# A minibinder against a plasmid stabilization system protein

The target was a plasmid stabilization system protein from Hyphomicrobiales.

Target sequence: MKIVYLPQTRADLRWMKDYYTQVFPQGARYARLRFQNAERLLKDNPEIGRPGALPGTRELVIARTPFIILYRIQMDRIEILRIWDGRSIRQSSTTEDPS

Starting binder: DEYENLSDEQFYLVFKFGLAVRSFRRKAKKRKSITKKDLKSYDDQALKTFKKLVKEKDLEKVKKIFESGIRYMNKILKEAQ

Structure prediction before any mutation:
């Protein structure tokens, strides 16, 4: 099953590239390998991610990175909707305070 | 389709709402005063709110819907035991 990156991921991917080029270059090769492995896992088993926060989507945490792949399964492809730093998204949620 | 035509800001608000609903449901399940029937009702209400958030074209109205939904869920958790 092929993977398609929707247009809104372009900024996400650019942000990741800039992060590993300018802020954390020592992790760049490692992150690239982990990202490639996550893509392979999705191609081999599209349902490997957990049910996503958005209806009809799934989420896969890229192992040993803070990044989360938000995707959905279509008839003939996996569509990547966003790739997000889970730490940044978690900090902006207002319902996590009363835990 | 429904997620493809959203601006980045609207998409982010819808996703943040989804994270808030996930967190709300996890916490609500632990409350003795919240029944399974209540949880189903909350799930149904959350889906209606998702549809409004995605369908609304005015970003300021999207923000208001988002904020109202968050306040509602926080109020339920504050009042539950």

Every structure and binding effect described here is a computed prediction rather than a measurement.

## Step 1: F11L

F11L placed leucine in the binder's first helix, where phenylalanine had rested against target L54, L70, R82 and W84. With this mutation, the target was predicted to be held far more weakly. No reliable binding pose emerged, suggesting that a smaller aliphatic group could not stand in for the broad aromatic ring. The starting design remained the incumbent, the best design so far.

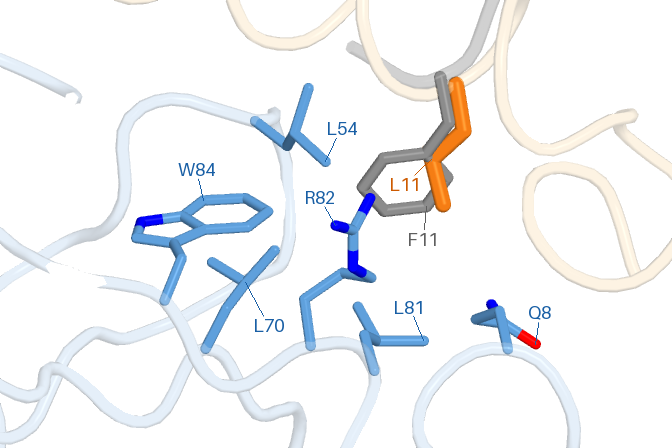
F11L is shown with the old side chain in gray, the new one in orange, and target Q8, L54, L70, L81, R82 and W84 in blue. Dashes in these pictures mark polar contacts in a single prediction; the text goes by what most predictions agree on, which may be fewer bonds.

## Step 2: D1M

D1M replaced the aspartate at the binder's N-terminus, which had formed a salt bridge with target R72. The binder was now predicted to bind more readily, and became the incumbent.

M1 lay against target P55 and made a backbone hydrogen bond to R72. Elsewhere, binder F11 lost contact with target W84, and binder V14 with target L54. Nonpolar packing on the proline, together with the hydrogen bond, may have been worth more than a salt bridge at a flexible chain end.

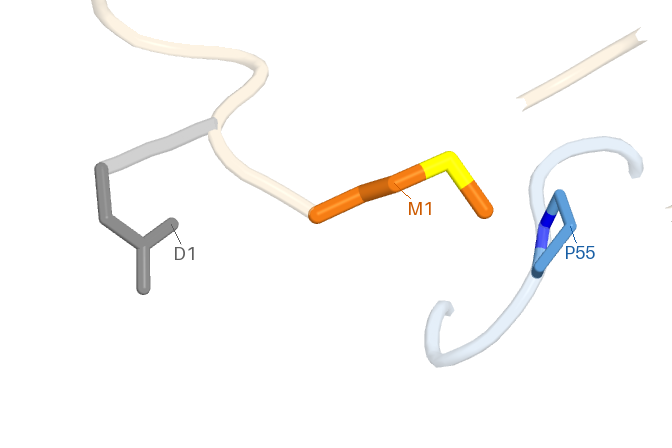
D1M is shown beside target P55, with the old binder laid onto the new pose.

## Step 3: N74K

N74K put lysine in the binder's third helix, where asparagine had only grazed target E96. Relative to the incumbent, predicted binding was essentially unchanged, and the mutation was not kept. K74 found no lasting partner, so a nearby opposite charge was apparently not enough to secure a salt bridge.

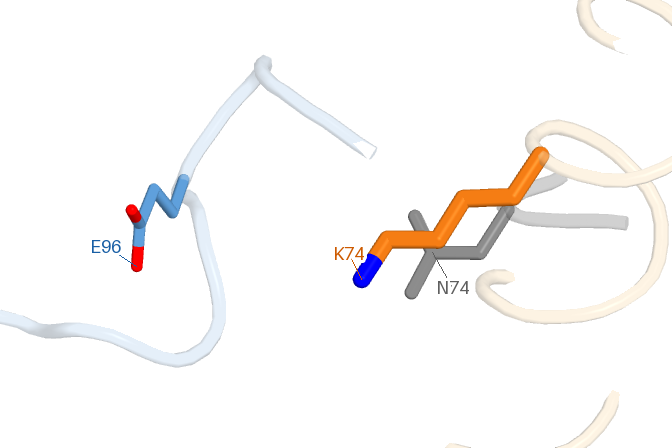
N74K is shown with target E96.

## Step 4: D8Q

D8Q exchanged an aspartate in the binder's first helix, in marginal contact with target Q8, for a longer, neutral amide. The target was expected to be held more tightly, and D1M/D8Q became the incumbent.

The new glutamine hydrogen-bonded to the backbone of target Q8, and binder L6 gained a backbone hydrogen bond to the same residue. Binder V14 regained target L54, although binder F15 lost target A53 and L54, and binder L19 lost target I89. The added hydrogen bonds plausibly outweighed the lost packing.

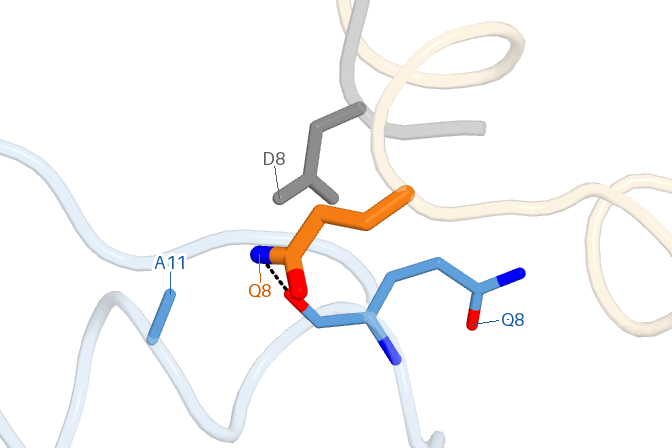
The binder's D8Q mutation is shown with target Q8 and A11.

## Step 5: M73Y

M73Y introduced tyrosine into the binder's third helix, where methionine had made no persistent contact with the target. The variant was predicted to bind about as before, and the incumbent stood. Y73 also failed to engage the target, consistent with a position outside the interface.

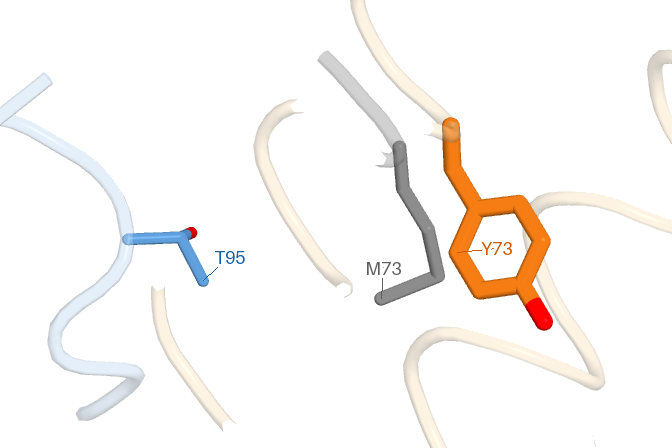
M73Y is shown with target T95.

## Step 6: Y3S

Y3S shortened a side chain in the binder's N-terminal loop. The tyrosine had packed against target L54 and L81, hydrogen-bonded to the backbone of P55, and used its own backbone to bond with target Q8. Compared with the incumbent, computed binding deteriorated sharply, and the mutation was dropped. The variant could not be placed on the target with confidence, probably because serine retained a hydroxyl but lacked the ring's reach and packing surface.

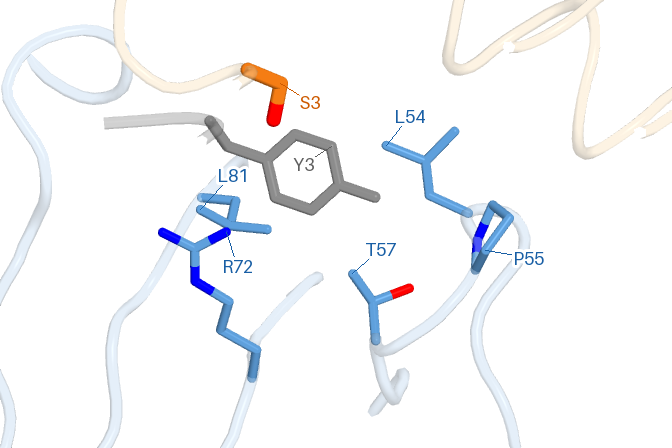
Y3S is shown with target L54, P55, T57, R72 and L81.

## Step 7: F50A

F50A removed a ring from the binder's second helix that had covered target L54 and P55. The prediction was a weaker hold on the target, so the incumbent stayed. A50 touched only P55, and binder L6 lost its backbone hydrogen bond to target Q8. A methyl group presumably buried too little of this nonpolar patch.

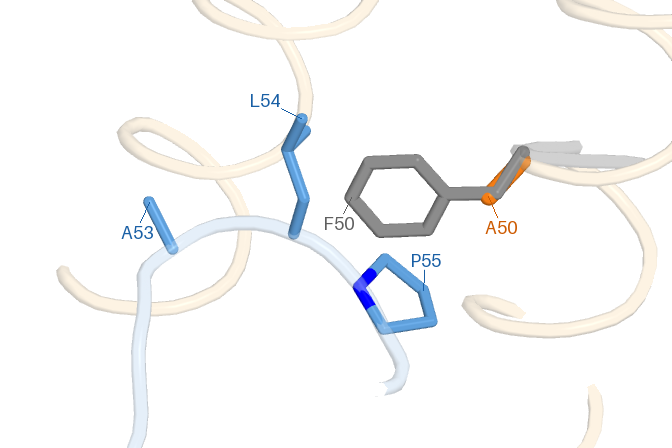
F50A is shown with target A53, L54 and P55.

## Step 8: F50I

F50I substituted a branched aliphatic group for the same ring over target L54 and P55. This binder was expected to bind about as readily as the incumbent, and did not displace it. I50 contacted P55 alone, while binder L19 picked up target A53. Since alanine and isoleucine both lost L54, their different outcomes suggested that nonpolar bulk mattered more here than that contact or aromaticity.

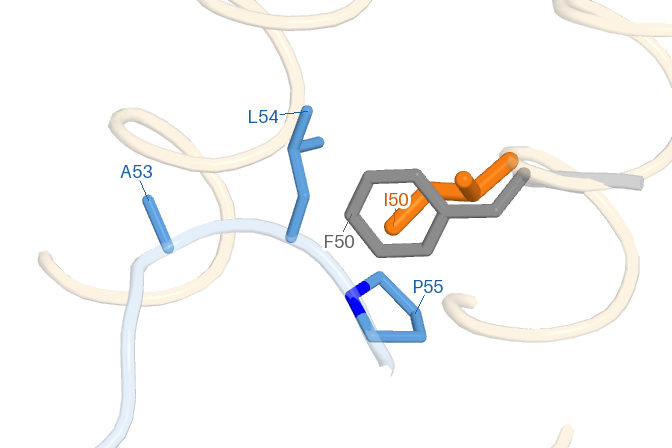
F50I is shown with target A53, L54 and P55.

## Step 9: K16R

K16R exchanged one basic residue for another in the binder's first helix, where lysine had no stable target contact in the incumbent. Modelled binding remained much the same, and lysine was retained. R16 likewise found no steady partner. A hydrogen bond appeared between binder Y12 and target D12, without evident benefit.

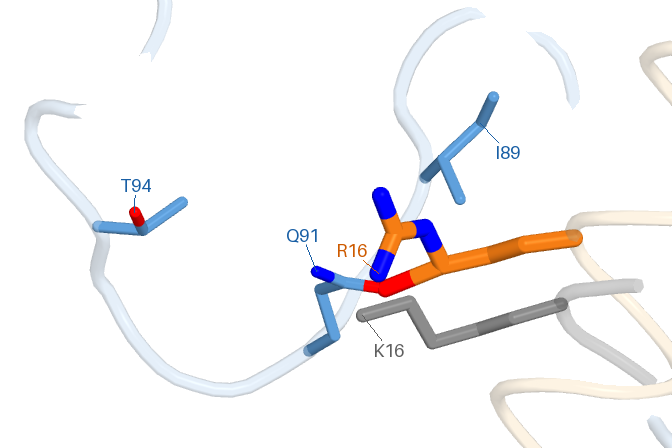
K16R is shown with target I89, Q91 and T94.

## Step 10: V14M

V14M lengthened a side chain in the binder's first helix that had sat against target L54. With methionine there, the target was predicted to be held more weakly, and valine was kept.

M14 only brushed L54, and the pose shifted. Binder F11 traded target Q8 and L81 for L70, binder F15 traded target L70 for A53, and binder Y3 gained target T57. The longer side chain may have fitted poorly in a space suited to compact valine, displacing the neighbouring rings.

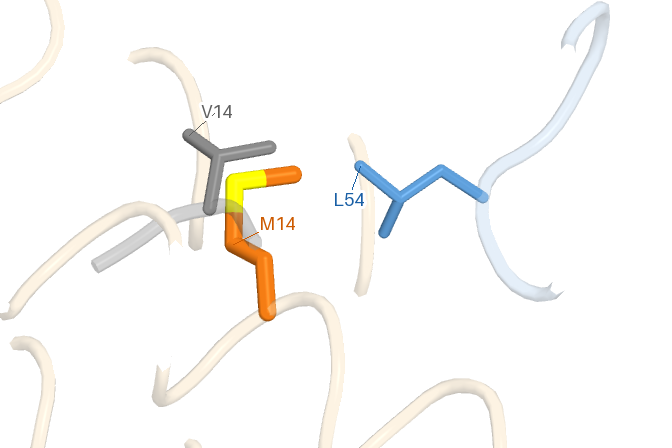
V14M is shown beside target L54.

## Step 11: R22K

R22K altered a residue of the binder's first helix that had packed against target A53 and formed a salt bridge with E59, near the like charge of R50. The variant was computed to bind less readily and was set aside.

K22 preserved all of these relationships, and the only contact lost was the distant backbone hydrogen bond between binder L6 and target Q8. Arginine's guanidinium group may pair better with the carboxylate, but the local contacts did not explain the difference.

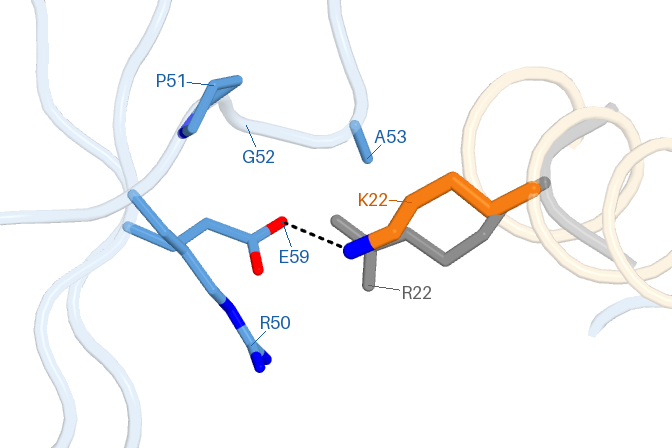
R22K is shown with target R50, P51, G52, A53 and E59.

## Step 12: F11D

F11D put a carboxylate in place of the binder ring that, in the incumbent, lay against target Q8, L54, L81 and R82. Predicted binding deteriorated greatly, and the incumbent stood. As with leucine, no dependable pose was found. Aspartate probably both forfeited the packing and brought a charge against the target's leucines, a cost that nearby R82 apparently could not offset.

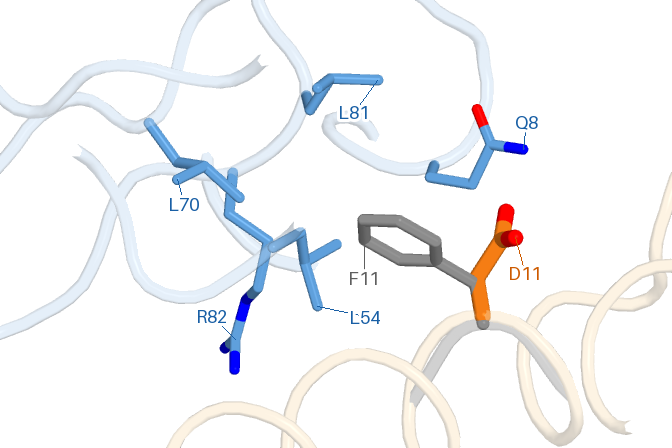
F11D is shown with target Q8, L54, L70, L81 and R82, with the variant laid onto the earlier design's pose.

## Step 13: Y3I

Y3I replaced the binder tyrosine that had contacted target L54 and L81 and hydrogen-bonded to target Q8 and P55. The expected hold on the target was weaker, and the mutation was not adopted.

I3 kept the backbone bond to Q8 and the packing on L81, but lost L54 and the bond to P55. Binder F11 also parted from target L54, and binder L6 from target Q8. The penalty was milder than with serine, suggesting that nonpolar bulk did part of tyrosine's work, while the rest required its long, hydroxyl-tipped ring.

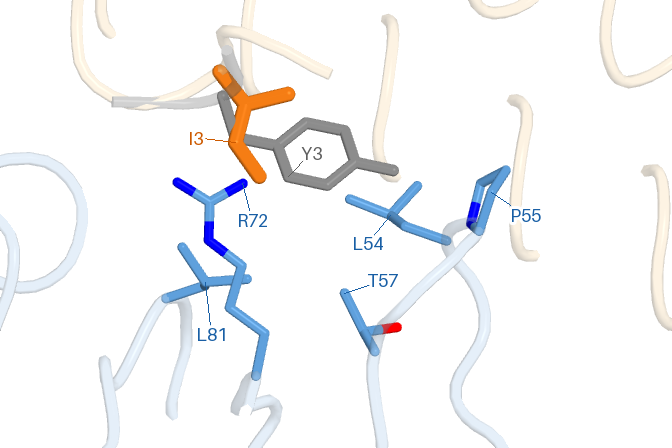
Y3I is shown with target L54, P55, T57, R72 and L81.

## Step 14: Y12D

Y12D placed aspartate in the binder's first helix, where tyrosine had made only glancing contact with target R82. The binder was now predicted to bind more readily, making D1M/D8Q/Y12D the incumbent.

Binder D12 formed a salt bridge with target R82, and binder L19 recovered its contact with target I89. The gain most likely came from turning an underused position into a charge partner. The contrast with F11D showed how differently the same side chain could fare one residue along a helix.

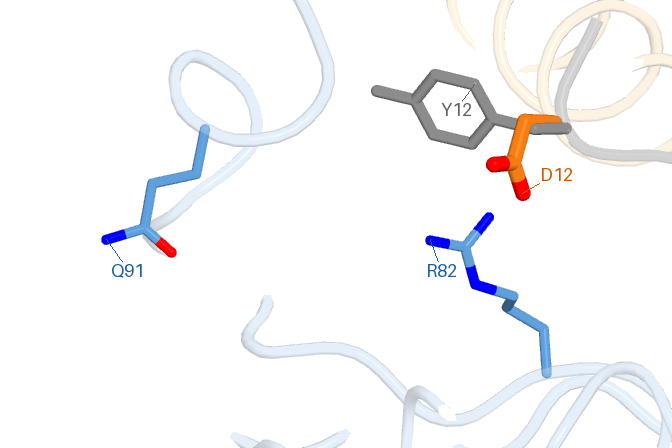
Y12D is shown with target R82 and Q91.

## Step 15: K16R

K16R was applied to the new incumbent, in which binder K16 just reached target S93. Computed binding stayed about level, and the mutation was not carried forward. R16 merely skimmed target T94, so both side chains seemed too loosely engaged for the exchange to matter.

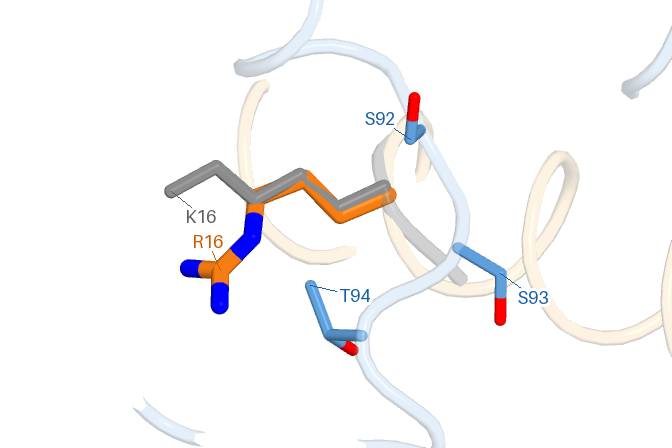
K16R is shown with target S92, S93 and T94.

## Step 16: F15I

F15I replaced a ring in the binder's first helix that had nestled against target L70, R82 and W84. With isoleucine, the target was predicted to be held more weakly, and the incumbent remained.

I15 retained R82 and W84 but touched target L54 instead of L70. Binder Y3 gained target T57 and binder R22 bonded to the backbone of target P51, while binder L6 lost its bond to target Q8. The flat ring probably filled the surface around L70 and W84 better than a shorter, branched group.

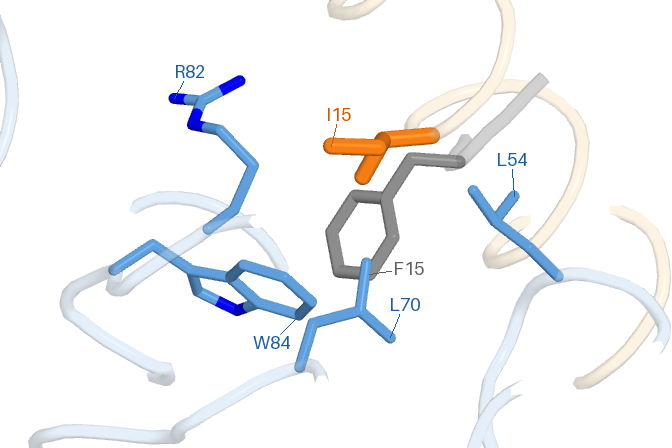
F15I is shown with target L54, L70, R82 and W84.

## Step 17: F11Q

F11Q introduced a neutral amide where the binder's phenylalanine had met target Q8, L54, L81 and R82. The variant was expected to bind far less readily and was discarded.

Q11 kept only target Q8, and the pose moved. Binder L19 gained target A53, but binder M1 lost its hydrogen bond to target R72, and binder Y3 lost those to target Q8 and P55. Taken with the leucine and aspartate variants, this suggested that the ring's size and shape seated the binder, including its N-terminal loop.

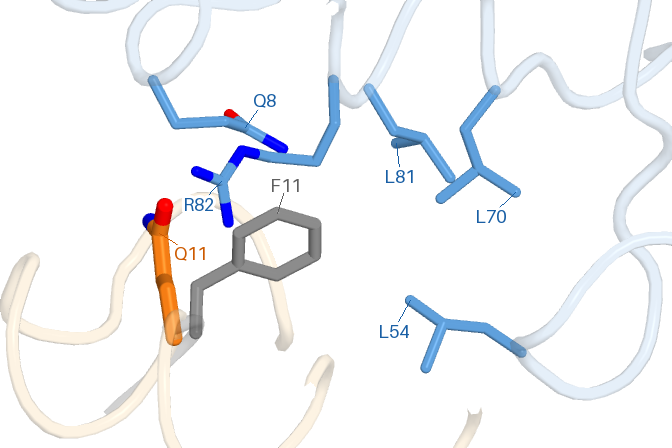
F11Q is shown with target Q8, L54, L70, L81 and R82.

## The resulting design: D1M/D8Q/Y12D

The best design overall carried D1M/D8Q/Y12D. It had a confidently modelled interface and was predicted to bind far better than the starting binder.

Final sequence: MEYENLSQEQFDLVFKFGLAVRSFRRKAKKRKSITKKDLKSYDDQALKTFKKLVKEKDLEKVKKIFESGIRYMNKILKEAQ

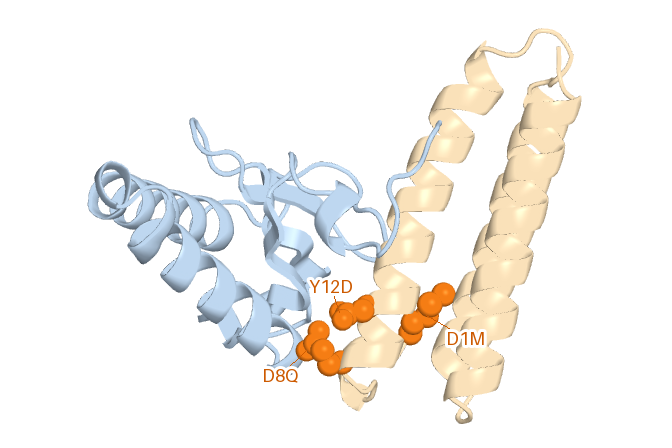
The whole final complex is shown with the target in pale blue, the binder in pale orange, and the side chains that differ from the start as orange spheres.

## What the target wanted from a binder

The predictions favored an aromatic core, with binder F11 against target Q8, L54, L81 and R82, and binder F15 against target L70, R82 and W84. Binder Y3 combined packing on target L54 and L81 with a hydrogen bond to the P55 backbone. Around target L54 and P55, the preferred binder residues were compact valine at 14, a bulky nonpolar group such as phenylalanine or isoleucine at 50, and methionine over aspartate at 1.

Around that core, the predictions favored specific polar partners: aspartate at binder position 12 for target R82, and arginine over lysine at 22 for target E59. Binder E4, which was never varied, paired with target R72, and the backbones of binder Y3, E4 and L6 bonded to target Q8. Glutamine was preferred to aspartate at binder position 8, although its own hydrogen bond was not among the final contacts.

The changes to avoid, by these predictions, were replacing the rings at binder positions 3, 11 or 15, lengthening 14, and cutting 50 back to alanine. The mutations tried at 16, 73 and 74 made no firm contact with the target and offered no predicted gain.